The target is a glyoxalase-like domain from Mycobacteriaceae.

Target sequence: MLSLVVLYVADLDSSRRFYELLGLDLVEERHEGGPVHYSAQLPGGTVLELYPSGDRSVTHTRLGFMVRDRAAVAAALRSAGFTVKRQSLAIDPDGSRVEITDAEAISQRETDGALSAGLGRDEVTWLDDGDRVERP

Starting nanobody, numbered sequentially along the chain: QVQLQESGGGLVQAGGSLRLSCAASGSVIAGNTPGWYRQAPGKQRELVAAIGSKGTPLYANSVKGRFTISRDNAANTVYLQMNSLKPEDTAVYYCNVFEDLGDDDYEIYWGQGTQVTVSS

All structures here are predicted, and every verdict on binding is computed from them rather than measured.

The first mutant is D100S, in CDR3, where the aspartate hydrogen-bonds to the target's Q87. The modelled interface improves, and this becomes the incumbent. Serine keeps the bond, so a negative charge seems unnecessary here. Elsewhere, the binder's N61 gains packing and a backbone hydrogen bond with target E20, and its D103 settles against target R86, while its D104 loses touch with target K85.

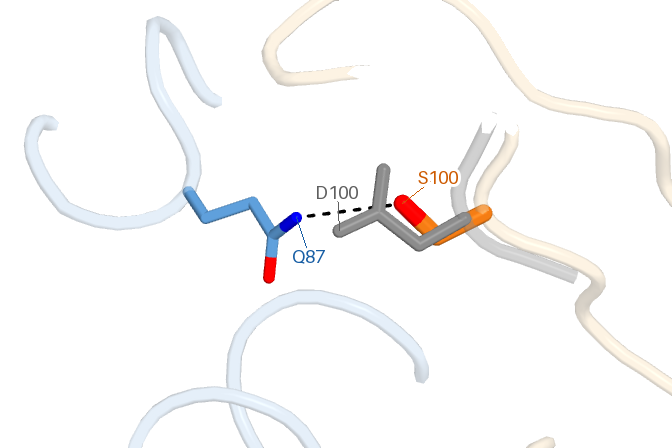
D100S beside target Q87, with the old side chain gray, the new one orange and target residues blue. The close-ups each come from a single predicted structure, whose polar contacts are dashed; the description keeps to bonds found in a majority of the models.

G52I replaces a CDR2 glycine that only grazes the target's D69 and A72. The modelled interface deteriorates sharply, and the nanobody cannot be placed with confidence. There may be no room for a branched side chain, or the loop may need glycine's backbone freedom.

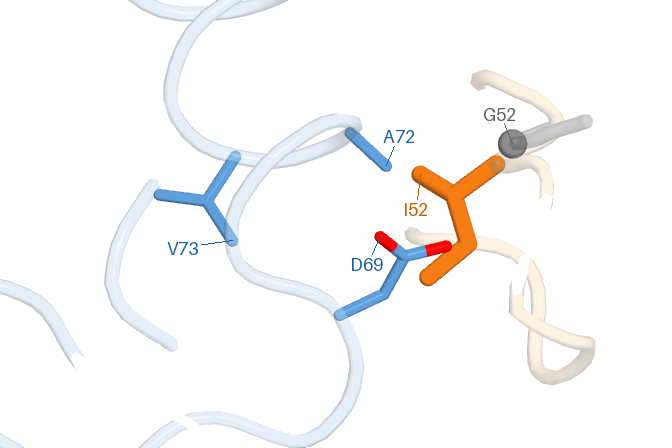
G52I overlaid on the incumbent's pose, with target D69, A72 and V73.

I108G removes a CDR3 side chain that brushes the target's R78 and S79. The result is a large deterioration. Glycine makes no stable contact, and the bond between binder N61 and target E20 disappears. So light a contact hardly explains the loss; isoleucine may instead be bracing the loop.

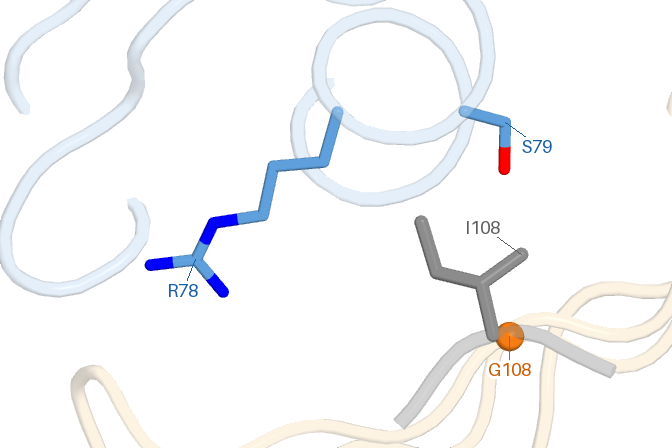
I108G with target R78 and S79.

K54Y+N96H changes a CDR2 lysine, salt-bridged to target E104, and a CDR3 asparagine, hydrogen-bonded to target S79. Here the modelled interface deteriorates badly. Tyrosine gives up the salt bridge and merely skims target D69. Histidine still bonds to S79 and packs against it, but the binder's Y37 loses that serine, and contacts with target E20 and R86 fall away. Lost charge pairing or crowding around S79 could be responsible.

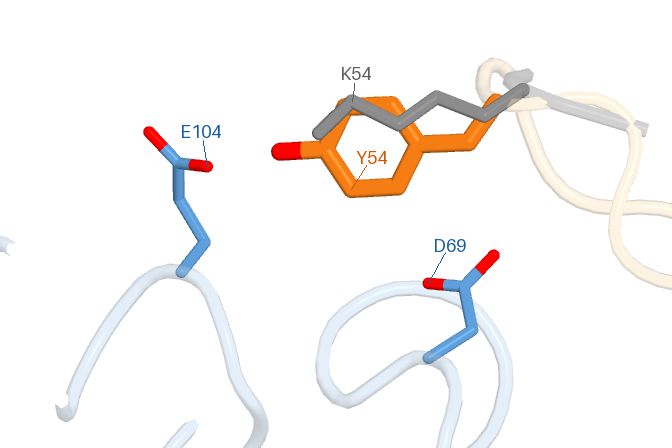
K54Y with target D69 and E104.

In T56D+F98Y, the CDR2 threonine being replaced rests on target R68 and D69, and the CDR3 phenylalanine on the helical residues A75 and R78. The modelled interface holds about level, so the incumbent stays. Aspartate forms a salt bridge with R68, while tyrosine keeps the packing and adds a hydrogen bond to R78. Other contacts appear, though the binder's N61 leaves target E20. The new polar bonds may only repay the cost of shedding water.

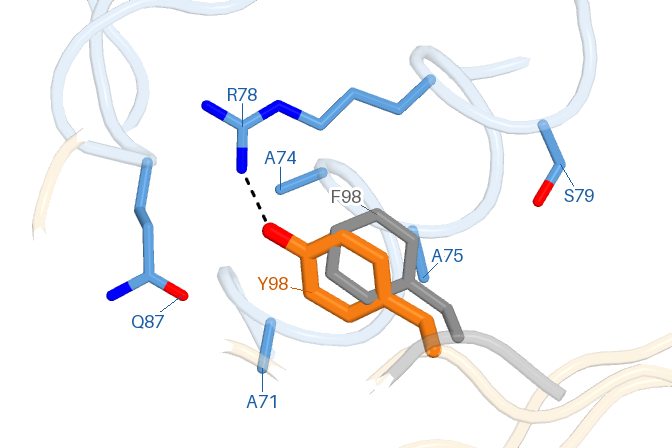
F98Y among target A71, A74, A75, R78, S79 and Q87.

D104S+Y106E alters two CDR3 residues that meet the target's R78. The aspartate forms a salt bridge with it and also bonds to the backbone of target R86, while the tyrosine lies against the arginine. A steep deterioration follows, leaving no reliable pose. Moving the negative charge to position 106 apparently cannot replace this arrangement, though either change could be to blame.

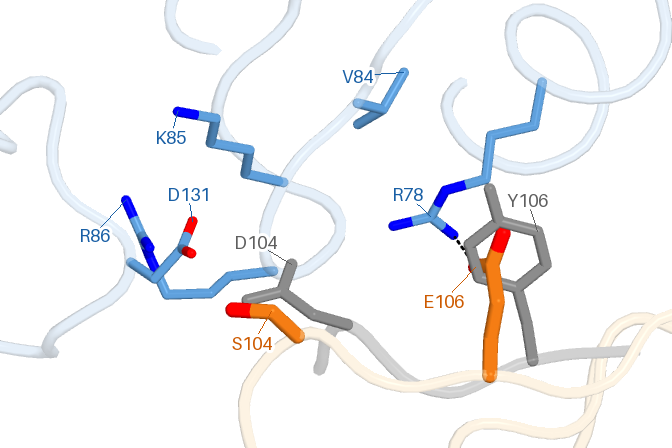
D104S+Y106E with target R78, V84, K85, R86 and D131.

D103E+Y106Q pairs another change to that tyrosine with one to a CDR3 aspartate, which packs against target R86 and makes a backbone hydrogen bond with R78. The modelled interface deteriorates heavily. Yet glutamate keeps both contacts, and glutamine both touches R78 and hydrogen-bonds to it. Small gains elsewhere accompany the loss of target E20. One possibility is that a flexible amide is a poor substitute for a broad ring against arginine.

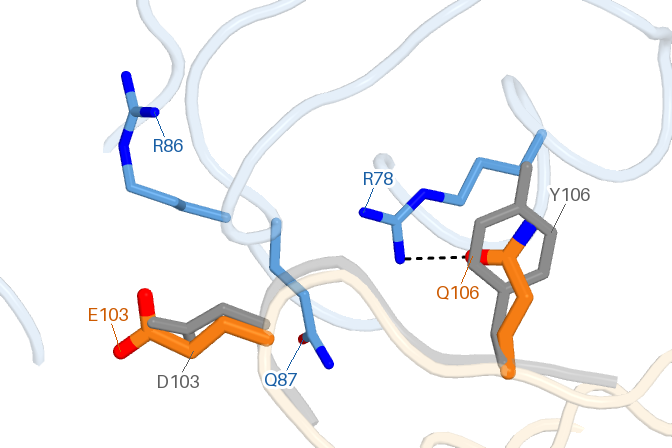
D103E+Y106Q with target R78, R86 and Q87.

F98M+Y106N exchanges both aromatic rings that lie on target R78, the first of which also covers A75. This mutant's modelled interface deteriorates severely. Methionine retains the packing partners, asparagine touches and hydrogen-bonds to R78, and target E20 is again released. The tyrosine is a suspect, although it has so far changed only alongside another residue.

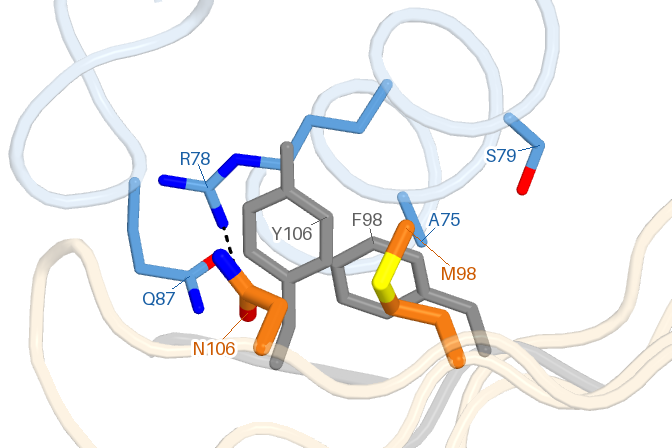
F98M+Y106N with target A75, R78, S79 and Q87.

T33I+N96P targets the CDR1 threonine that sits on the target's A72 and A75, together with the asparagine bonded to its S79. The deterioration is large, and no dependable pose emerges. Isoleucine may be too bulky against the helix, while proline cannot make asparagine's side-chain bond and could distort the base of CDR3.

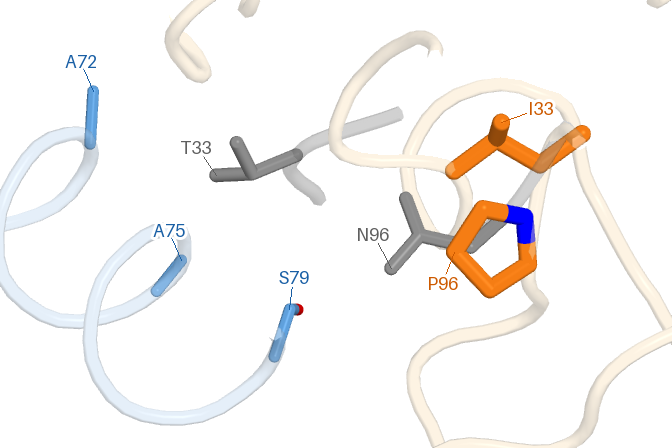
T33I+N96P overlaid on the incumbent's pose, with target A72, A75 and S79.

G52P returns to the glycine at the edge of target D69 and A72. The modelled interface deteriorates drastically, with the docking left uncertain. Proline adds bulk and restricts the backbone, so it fits either explanation offered for isoleucine.

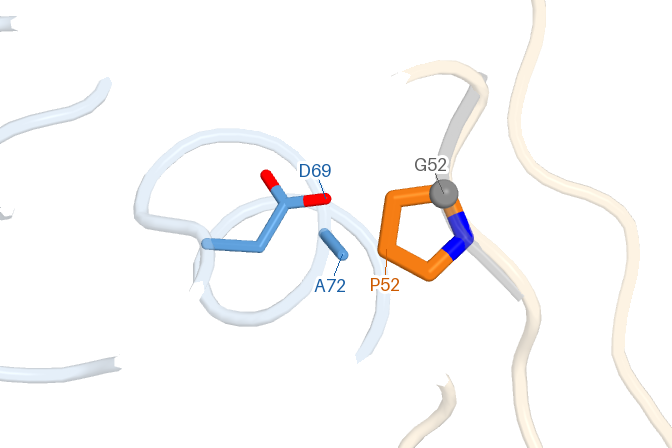
G52P overlaid on the incumbent's pose, with target D69 and A72.

Y106D changes only the tyrosine resting on target R78. That is enough for a major deterioration and the loss of any trustworthy pose. An acid might seem a natural partner for arginine, but this site appears to prefer a large, flat surface. Losing the ring could therefore account for much of the damage in the earlier mutants at position 106.

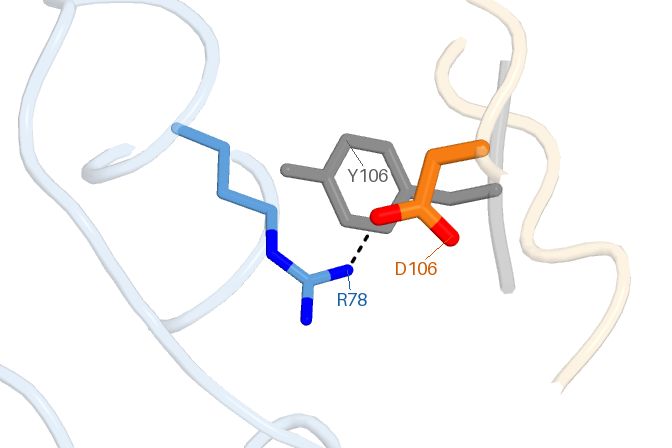
Y106D with target R78.

G102S adds a small side chain to a CDR3 glycine that scarcely reaches target Q87. The modelled interface is essentially unchanged, and the change is not kept. Serine is just as distant from Q87, suggesting that this spot has spare room but little to grip.

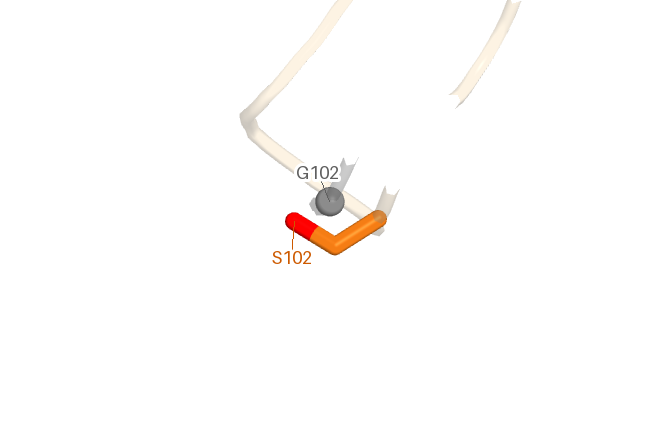
G102S, with no target residue near enough to be drawn.

T56K+D103M swaps the threonine on target R68 and D69, plus the aspartate contacting target R78 and R86. The modelled interface deteriorates greatly, and the prediction offers no firm placement. Both changes shift the charge in the positive direction next to target arginines, which may be unfavorable, but their effects cannot be separated.

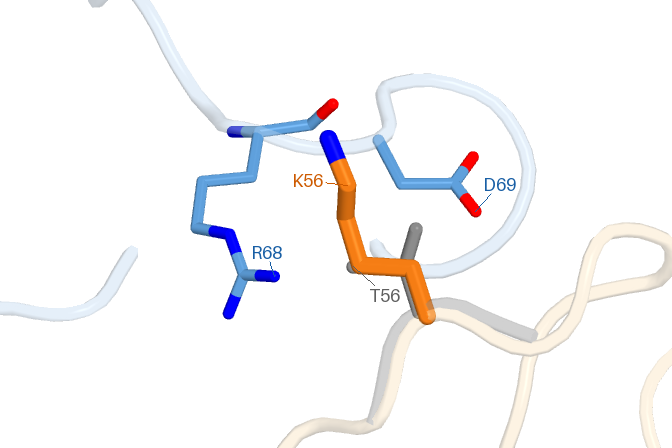
T56K overlaid on the incumbent's pose, with target R68 and D69.

D103V changes that same aspartate, with its contacts to target R78 and R86, on its own. The modelled interface deteriorates clearly, though less severely. Valine still packs against R86, but the backbone hydrogen bond with R78 is gone. Its branched, uncharged side chain may shift the loop or suit these basic surroundings less well.

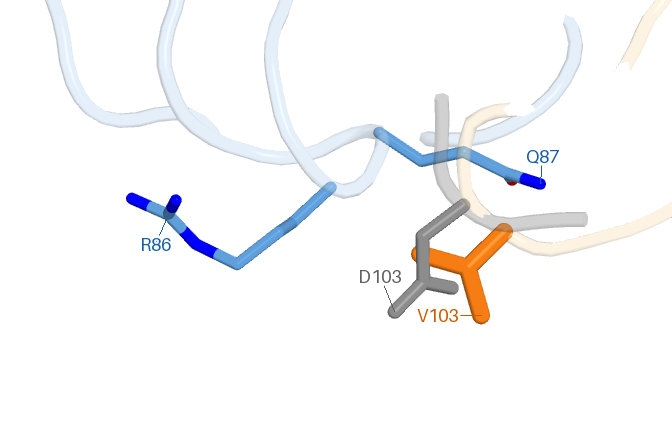
D103V with target R86 and Q87.

F98L+S100L puts leucine in place of the phenylalanine on target A75 and R78 and the serine bonded to target Q87. The modelled interface improves, making this the new incumbent. L98 keeps the same partners, and L100 packs against Q87 instead of hydrogen-bonding to it. A snugger nonpolar fit is plausible, though neither leucine can be credited alone. The bond from binder N61 to target E20 is lost here too, so it appears dispensable.

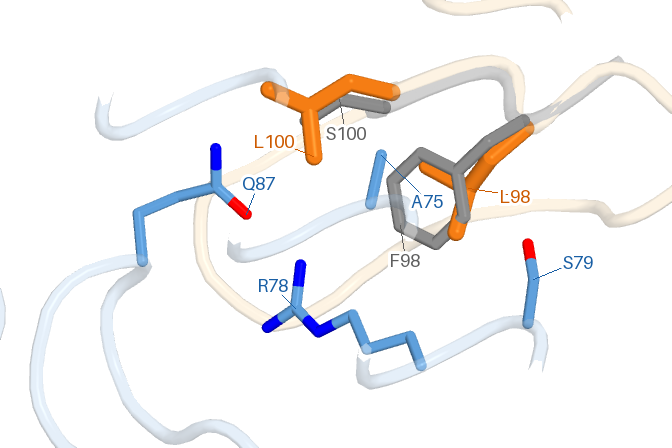
F98L+S100L with target A75, R78, S79 and Q87.

G52K brings a long, positive side chain to the glycine bordering target D69 and A72. Against the new incumbent, the modelled interface deteriorates sharply and the pose becomes unreliable. The chance to pair with D69 is apparently no compensation. With isoleucine, proline and lysine all faring alike, limited space or a need for glycine's flexibility is the likely explanation.

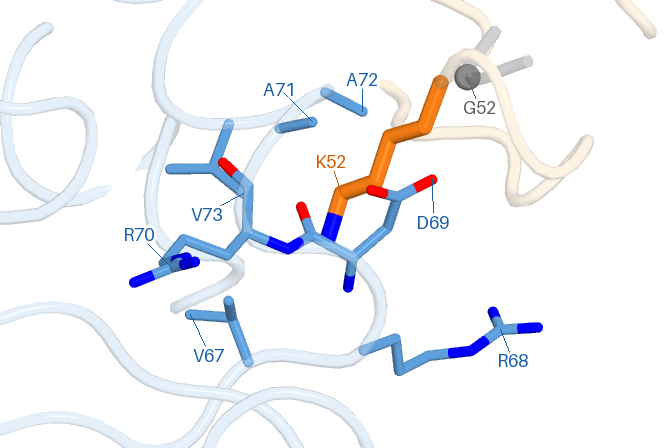
G52K overlaid on the incumbent's pose, with target residues V67 through V73.

The best design overall carries F98L+D100L relative to the start, and its predicted interface is both improved and confidently modelled.

Final sequence: QVQLQESGGGLVQAGGSLRLSCAASGSVIAGNTPGWYRQAPGKQRELVAAIGSKGTPLYANSVKGRFTISRDNAANTVYLQMNSLKPEDTAVYYCNVLELLGDDDYEIYWGQGTQVTVSS

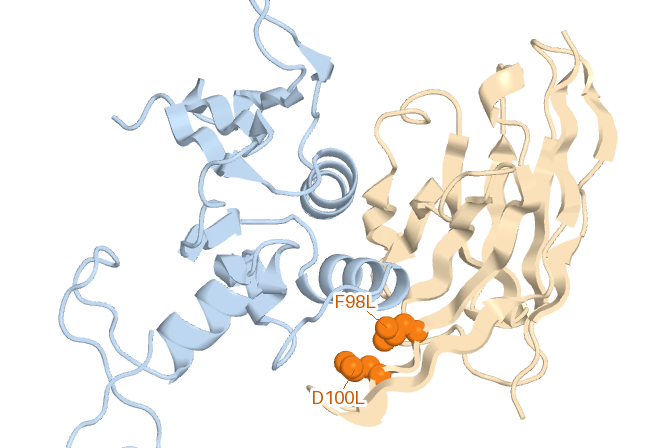
The final complex, with the target pale blue, the binder pale orange and the side chains that differ from the start as orange spheres.

The predictions favor a binder that surrounds the target's R78 with CDR3. That means tyrosine at binder position 106, whose importance a single change supports, and aspartate at 103. The salt bridge from binder D104 also looks worth keeping, though it was never changed alone. The leucines at 98 and 100 work together against target A75, R78 and Q87, so neither an aromatic ring at 98 nor a hydrogen bond at 100 seems required.

Around this center, the preferred model sets the binder's small T33 against target A72 and A75, and its Y37, N96 and W110 around target S79. Binder K54 pairs with target E104, and T56 rests on R68 and D69. The framework residues Q44, L47 and N61, all untested, reach the target's R17, L21, L24 and D25.

The predictions argue against adding bulk at binder G52, stripping the side chain from I108, or trading the ring of Y106 for a smaller polar group. Extra hydrogen bonds to target R78 bring no modelled gain in these mutants, while residues that hardly touch the target can matter a great deal.